Designing a nanobody against flavodoxin

Our target is a bacterial flavodoxin: MTKSLVIYFSMTNNTKKVAEMIAQELGADTYRIQAKQPYTSEDLNWHNNNSRANREQEDNNSRPEFAGQLPDLTKYDRILIGHPTWWGIPPRIINTVIEKLDLGEKEVATFSTSGGSTYDQAQKVMNELIGSDVKPGRVLSSKKDVENWLRDIDFK

Our starting nanobody, numbered sequentially along the chain, is: QVQLVESGGGLVQAGGSLRLSCAASRSTFSIAAMGWYRQAPGKQRELVADIFDGDIIYYADSVKGRFTIARDNAKNTAYLQMNSLKPEDTAVYYCNAALANRPSKELWGQGTQVTVSS

Folding the sequences together gives this model.
Amino acid sequence: MTKSLVIYFSMTNNTKKVAEMIAQELGADTYRIQAKQPYTSEDLNWHNNNSRANREQEDNNSRPEFAGQLPDLTKYDRILIGHPTWWGIPPRIINTVIEKLDLGEKEVATFSTSGGSTYDQAQKVMNELIGSDVKPGRVLSSKKDVENWLRDIDFK
Amino acid sequence: QVQLVESGGGLVQAGGSLRLSCAASRSTFSIAAMGWYRQAPGKQRELVADIFDGDIIYYADSVKGRFTIARDNAKNTAYLQMNSLKPEDTAVYYCNAALANRPSKELWGQGTQVTVSS
């Protein structure tokens, strides 16, 4: 039986809800990334060019730290990575996590939640971090979206 | 070039409602955020409402509970429903959008007048 893990970052719980839908469809485990330094409301104020989130997204080399230990991936065949969309790309904490994961030969798929972006720019970031054999990612919101996506990437 | 076209402004009595629309033309890049600023005579331009990637919605305190922002991503259009209008809401309302590319570009509409009579 294929074993799957959904690793995700979520600030408003929208990504958490989608990650849980995916986990239900696949019988997958979940792991929620926690920032070592939690984001405050002012950190997330995108109208302020100097807010923490804006500074992190403007800096390609930014690597915000996560709290705790990453899960042991040895028992999983598939890794799914979920995130919100900040300025068309993943939050930089996703970069930090992916760079520390031992993905090896596992099948990897990525997904996001968004209020108005497509996955195209996020896909480019994920291809650079993981490799060109990552499954095509998608912006997801409903159970139907999840079902369609998992079928399209041959995960279900 | 991406252009923003506002509509829906006009003259309305206090207590009334208006719905502003802002349509963005086709773009090579996704629109990360859309919203409205307003500028009353003699005042600085202020952010009224917007909607950003990841479902982050902002409302100025002066409009919370009265104004509602929504977005139709298929049409690249944002809507501002303005209810319970007050004379203090009288201003030119400017649509604003930010492209998702890096570095991001802000776009502005030409503005639409909203006048609320007492």
């Amino acid at each position: 039986m294929t074993k799957s893990l959904v690793i995700y970052f979520s600030m408003t719980n929208n990504t958490k809800k989608v990650a849980e839908m995916i986990a239900q469809e696949l019988g997958a485990d979940t792991y929620r990334i926690q920032a070592k330094q939690p984001y405050t409301s002012e950190d997330l104020n995108w109208h302020n060019n100097n807010s923490r989130a804006n500074r992190e997204q403007e800096d390609n080399n930014s690597r915000p730290e996560f709290a705790g230990q990453l899960p042991d991936l040895t028992k999983y065949d598939r890794i799914l990575i979920g995130h919100p969309t900040w300025w068309g790309i993943p939050p930089r904490i996703i970069n930090t996590v992916i760079e520390k994961l031992d993905l090896g030969e596992k099948e990897v798929a990525t997904f996001s939640t968004s209020g108005g972006s497509t996955y195209d720019q996020a896909q480019k970031v994920m291809n650079e971090l993981i490799g060109s054999d990552v499954k095509p990612g998608r912006v997801l919101s409903s159970k139907k979206d999840v079902e369609n996506w998992l079928r399209d990437i041959d995960f279900k | 070039q991406v252009q923003l076209v506002e509509s829906g402004g006009g003259l309305v009595q206090a207590g009334g409602s208006l719905r502003l629309s802002c349509a963005a033309s086709r773009s090579t890049f996704s629109i990360a955020a859309m919203g409205w600023y307003r500028q009353a005579p003699g005042k600085q331009r202020e952010l009224v409402a917007d909607i950003f990637d990841g479902d982050i919605i902002y409302y100025a305190d002066s409009v919370k509970g009265r104004f509602t922002i929504a977005r139709d991503n298929a049409k690249n259009t944002a809507y501002l429903q303005m209810n319970s209008l007050k004379p203090e809401d009288t201003a030119v309302y400017y649509c604003n959008a930010a492209l998702a590319n890096r570095p991001s570009k802000e776009l502005w509409g030409q503005g639409t007048q909203v006048t609320v009579s007492s």

Every structure and binding effect here is a prediction, not a measurement.

We begin with F52I, in the binder's CDR2. The starting design, our incumbent, has no reliable pose, so Phe52 has no contacts we can assign. This candidate is predicted to be a weaker binder. It too lacks a reliable pose, leaving the reason open.

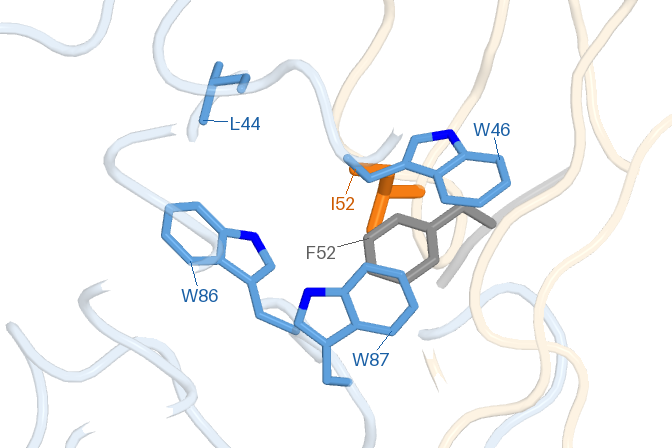
F52I near target Leu44, Trp46, Trp86 and Trp87, with the old side chain gray, the new one orange and the target blue. The close-ups each come from a single predicted structure, whose polar contacts are dashed; the discussion ignores those that don't recur across predictions.

Next is I31L in CDR1, again with no known contacts. Its predicted affinity about equals the incumbent's. The pose stays uncertain, and we keep isoleucine.

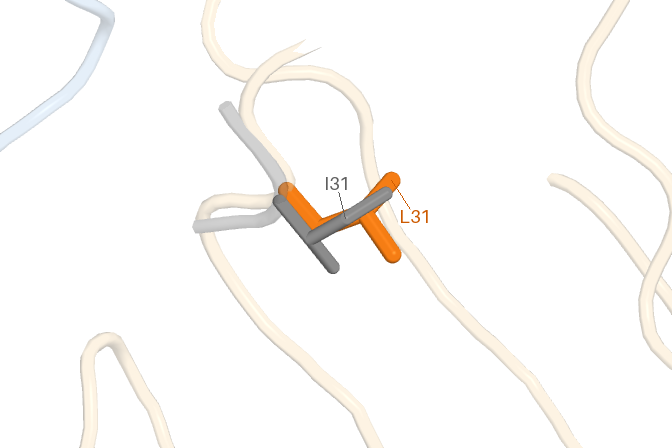
I31L, with the old binder laid onto the new pose and no target residue close enough to draw.

Now we examine F52L, at that same unplaced phenylalanine. Predicted binding is diminished. No pose emerges, but both aliphatic replacements fall short, suggesting that the aromatic ring matters.

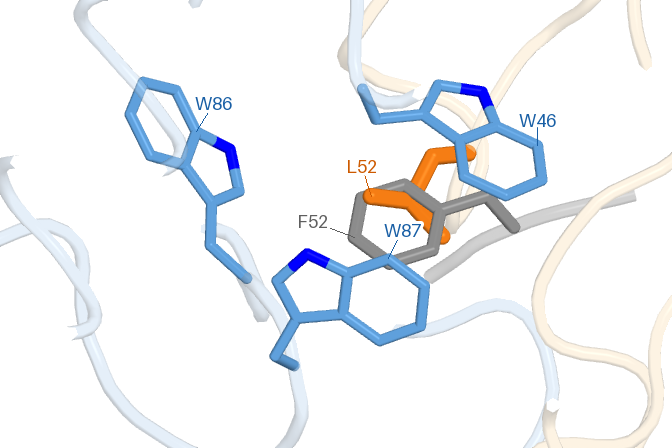
F52L near target Trp46, Trp86 and Trp87.

F52L+L99N adds a change at the binder's equally unplaced CDR3 residue Leu99. If tested, it should come out behind the incumbent. The pose remains unresolved, and F52L alone could explain the loss.

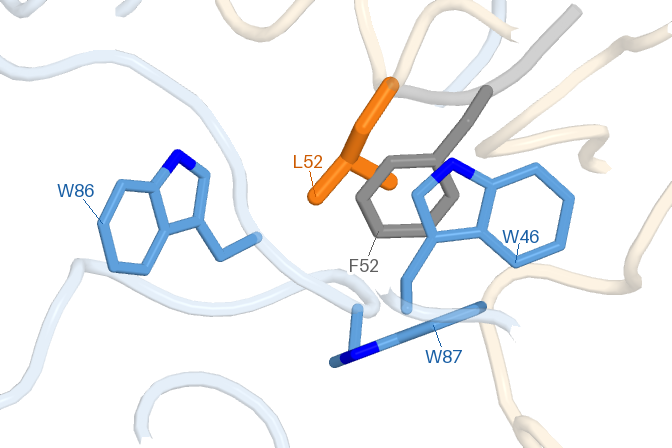
F52L from this pair, near target Trp46, Trp86 and Trp87.

D53E lengthens a CDR2 aspartate with no assignable partners. The predicted outcome is a large gain of affinity, and this becomes the incumbent. We now have a credible pose. Glu53 packs against target Thr85 and hydrogen-bonds to Ser114, Ser117 and the backbones of Trp87 and Gly88, while its own backbone pairs with Gly115. The extra methylene probably lets the carboxylate reach donors in both target loops.

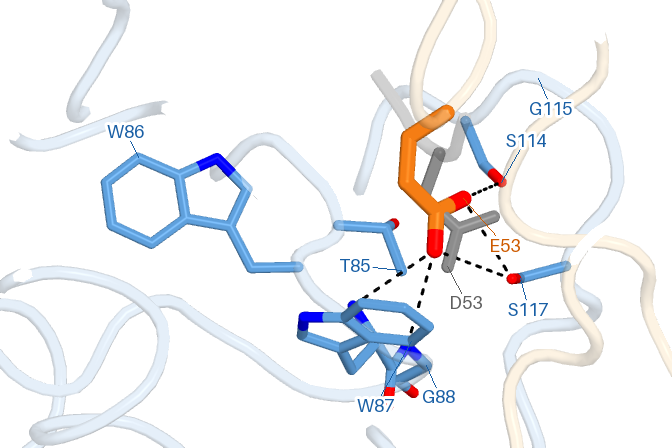
D53E among target Thr85, Trp86, Trp87, Gly88, Ser114, Gly115 and Ser117.

In I56F+A98F, the binder's Ile56 starts against target Leu44, and its Ala98 against Trp46 and Trp87. The candidate is predicted to be a stronger binder, and we keep both mutations. Phe56 holds Leu44 and adds Thr12, while Phe98 meets the same tryptophans. Elsewhere, hydrogen bonds form from binder Glu53 to the Ser117 backbone and from the Ala100 backbone to Gln121, while those from Asp50 to Trp46 and Asn73 to Ser114 disappear. Larger rings plausibly bury more surface, though we cannot divide the credit.

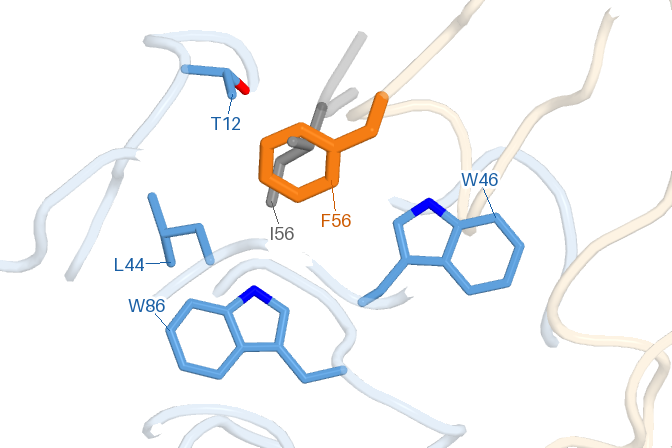
I56F near target Thr12, Leu44, Trp46 and Trp86.

Consider F52L+F98N+R102I. The binder's Phe52 lies against target Trp46, Trp86 and Trp87, and Phe98 against Trp46 and Trp87. Its Arg102 hydrogen-bonds to Asn49, packs along Asn54, Gln57, Glu58 and Trp87, and forms a salt bridge with Glu58. Predicted affinity trails the incumbent's by far. The pose becomes unreliable, probably because aromatic packing and a charge pair go together.

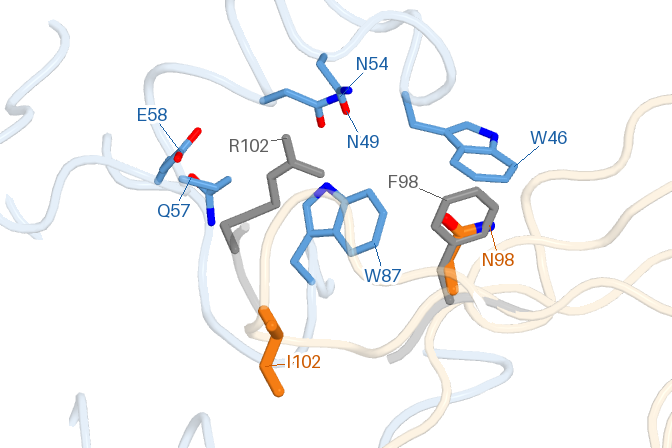
R102I and F98N laid onto the earlier pose, near target Trp46, Asn49, Asn54, Gln57, Glu58 and Trp87.

We turn to S104G, in CDR3, where serine rests against target Trp87. Modelled binding is reduced. Glycine only grazes that ring, and the recently gained hydrogen bonds from binder Glu53 and Ala100 vanish. A looser loop may be responsible, at least with these neighbours.

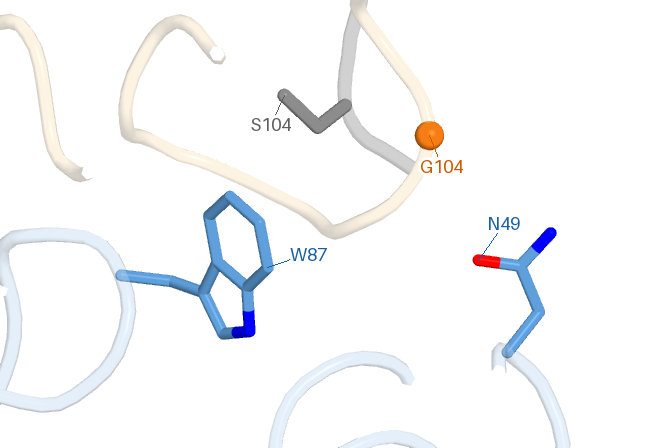
S104G near target Asn49 and Trp87.

In A32R+F52R+G54S, the binder's Ala32 sits against target Trp87, Phe52 against the tryptophan cluster, and Gly54 lightly against Asn14 and Gly115. We expect this candidate to finish far behind the incumbent. No dependable pose survives. Long, charged arginines may crowd the tryptophans, but the serine could also contribute.

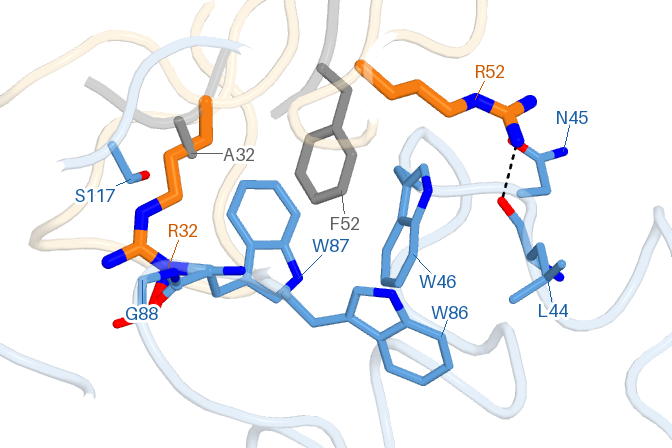
F52R and A32R near target Leu44, Trp46, Trp86 and Trp87.

Take F29Y+A33V+D50S. The binder's Phe29 brushes target Gln121, while Ala33 and Asp50 pack against Trp46, with Asp50 also hydrogen-bonding to His47. The prediction is a large loss of affinity. Tyr29 finds no lasting partner, Val33 meets Trp87 instead, and Ser50 keeps only the His47 bond. Binder Phe56 gains Met11, but Ser30 and Glu53 lose hydrogen bonds to the target backbone. Giving up packing on Trp46 may shift the whole binder.

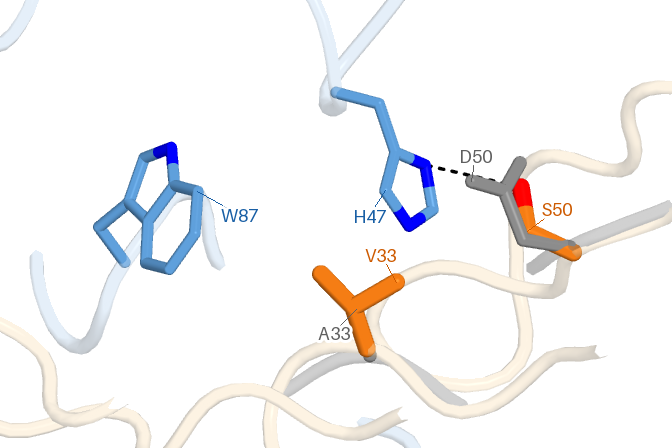
D50S and A33V near target His47 and Trp87, with the old binder laid onto the new pose.

N101L+S104G+E106Q lies within CDR3, where Asn101 skims target Trp87, Ser104 rests against it, and Glu106 has no stable contact. This candidate is predicted to bind more strongly and becomes the incumbent, with all its mutations. Leu101 and Gly104 only brush Trp87, and Gln106 stays free, so the contacts don't explain the gain. Since S104G alone lost ground, the other mutations, or the combination, presumably account for it.

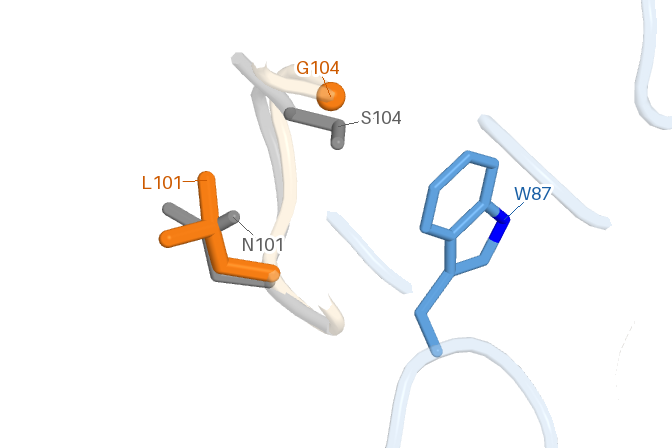
S104G and N101L beside target Trp87.

Now comes S30T+A97V+L99I. The binder's Ser30, in CDR1, packs against target Ser117 and hydrogen-bonds to both the side chain and backbone of Thr118, while its own backbone bonds to Gln121. Ala97 has no lasting contact, and Leu99 grazes Trp87. Computed affinity falls far short of the incumbent's. Thr30 keeps only the Ser117 packing, Val97 and Ile99 change little, and binder Arg102 leaves Gln57 and Glu58. The lost hydrogen bonds are the likeliest cause.

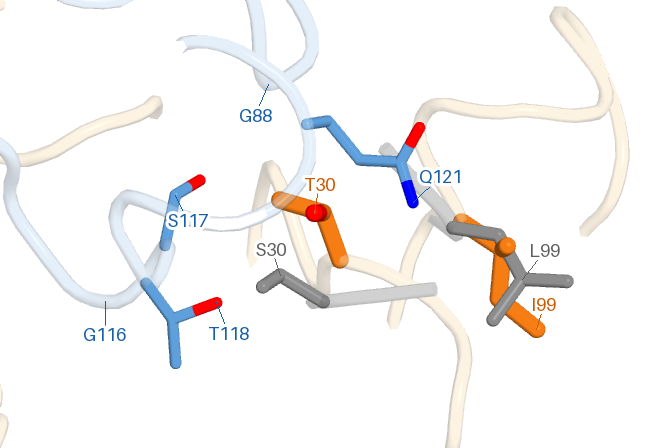
S30T and L99I, with target Gly88, Gly116, Ser117, Thr118 and Gln121.

Here we examine S30R+D55S+A100G. Besides Ser30 and its network, this involves binder Asp55, which hydrogen-bonds to target Thr12 and Asn14, and Ala100, which packs against Trp87 and bonds to Gln121 through its backbone. Predicted binding is greatly diminished. Arg30 reaches Gly88 and bonds to Ser117, but Ser55 and Gly100 retain only glancing contacts. Binder Pro103 gains Asn54 and Trp87, while Arg102 loses Gln57. The new contacts apparently cannot replace the lost polar anchors.

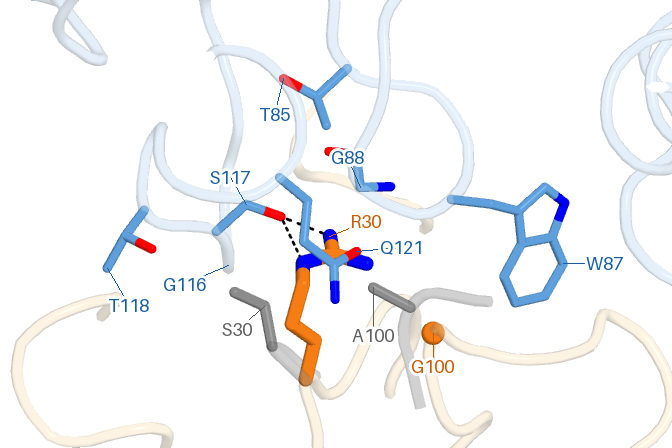
S30R and A100G near target Trp87, Gly88, Ser117, Thr118 and Gln121.

In T28D+N96I+L99I, the binder's Thr28 and Asn96 have no lasting contacts, and Leu99 skims target Trp87. If tested, it should land far behind the incumbent. Asp28 brushes Thr118, Ile96 stays free, and Ile99 still skims Trp87. Yet binder Ser30 loses its hold on Ser117 and Thr118, suggesting indirect damage through loop shape.

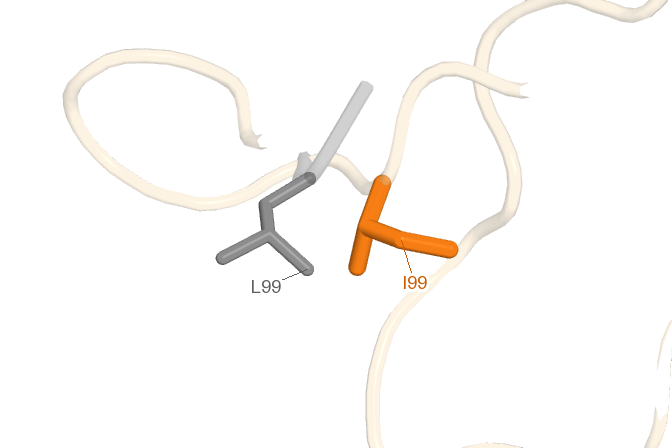
L99I, with no target residue close enough to draw.

S30T by itself adds a methyl to the serine that engages target Ser117, Thr118 and Gln121. The predicted result is a large drop in affinity. Thr30 merely grazes Gly116, Ser117 and Thr118. Binder Phe56 gains Trp86, but Ala100 loses its Gln121 bond and Arg102 leaves Gln57. This spot seems too tight for a branched side chain, and S30T could by itself explain the earlier loss with S30T+A97V+L99I.

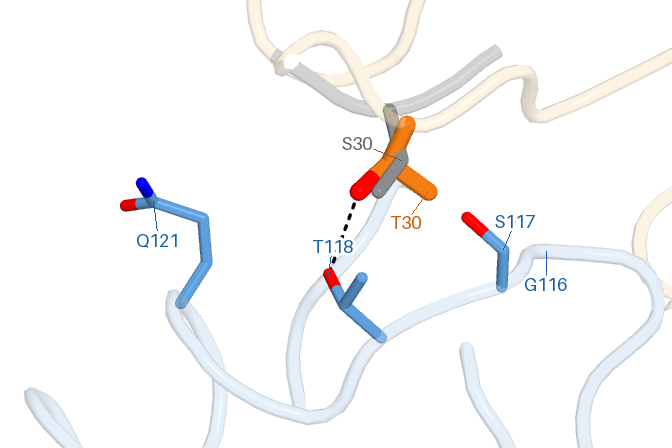
S30T beside target Gly116, Ser117, Thr118 and Gln121.

E53G+F98V+L99I changes the binder's glutamate between the target's Trp87 and Ser114 loops, the phenylalanine against Trp46 and Trp87, and the leucine grazing Trp87. The candidate is predicted to be a far weaker binder. Its pose is unreliable. Losing the carboxylate is a plausible cause, given what D53E did, though the other mutations may contribute.

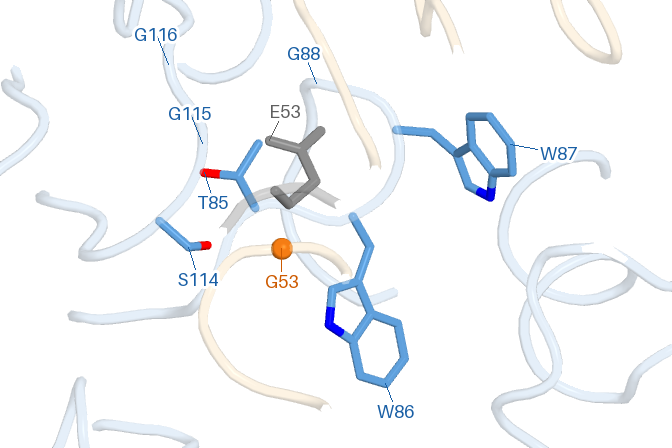
E53G near target Thr85, Trp86, Trp87, Gly88, Ser114 and Gly115.

With Y58N+A97V, the binder's Tyr58 starts in light contact with target His47, and Ala97 has no steady partner. Predicted affinity roughly matches that of the incumbent, which we keep. Asn58 brushes Trp46 and His47, and Val97 stays free, so both positions seem peripheral.

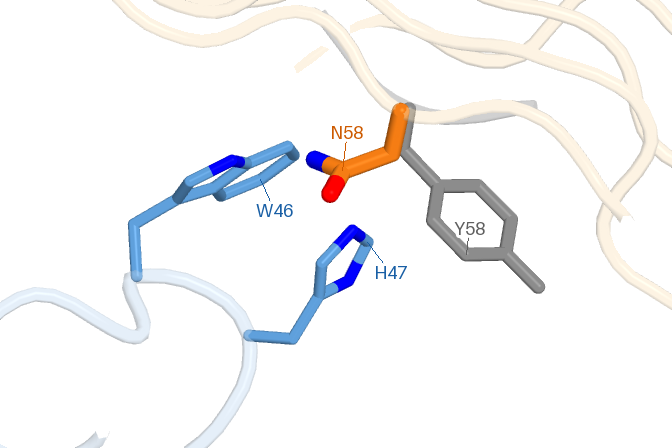
Y58N near target Trp46 and His47.

Our best design, then, carries D53E+I56F+A98F+N101L+S104G+E106Q. It is predicted to bind far better than the start, with moderate confidence in the modelled interface.

Its sequence is: QVQLVESGGGLVQAGGSLRLSCAASRSTFSIAAMGWYRQAPGKQRELVADIFEGDFIYYADSVKGRFTIARDNAKNTAYLQMNSLKPEDTAVYYCNAFLALRPGKQLWGQGTQVTVSS

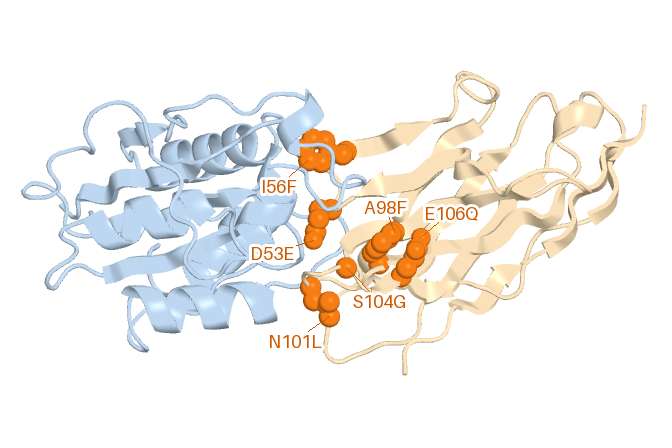
The final complex, with the target pale blue, the binder pale orange and the mutated side chains as orange spheres.

So what does this flavodoxin want? The predictions favor polar anchors around an aromatic core. The clearest anchors are the binder's Glu53, long enough to link the target's Trp87 and Ser114 loops, and its small, unbranched Ser30 beside Thr118. They favor phenylalanine at binder positions 52 and 98 against the target's tryptophans, and at 56 against Thr12 and Leu44, although 56 and 98 were never changed alone.

On evidence from combined mutations only, they also favor keeping the binder's Ala32, Ala33 and Ala100 small against the tryptophans, Asp50 at His47, Asp55 at Thr12 and Asn14, and Arg102 beside Glu58. They argue against shortening Glu53, enlarging Ser30 or stripping rings from the core. And they suggest judging loop mutations in context, since S104G lowers predicted affinity alone yet belongs to our best design.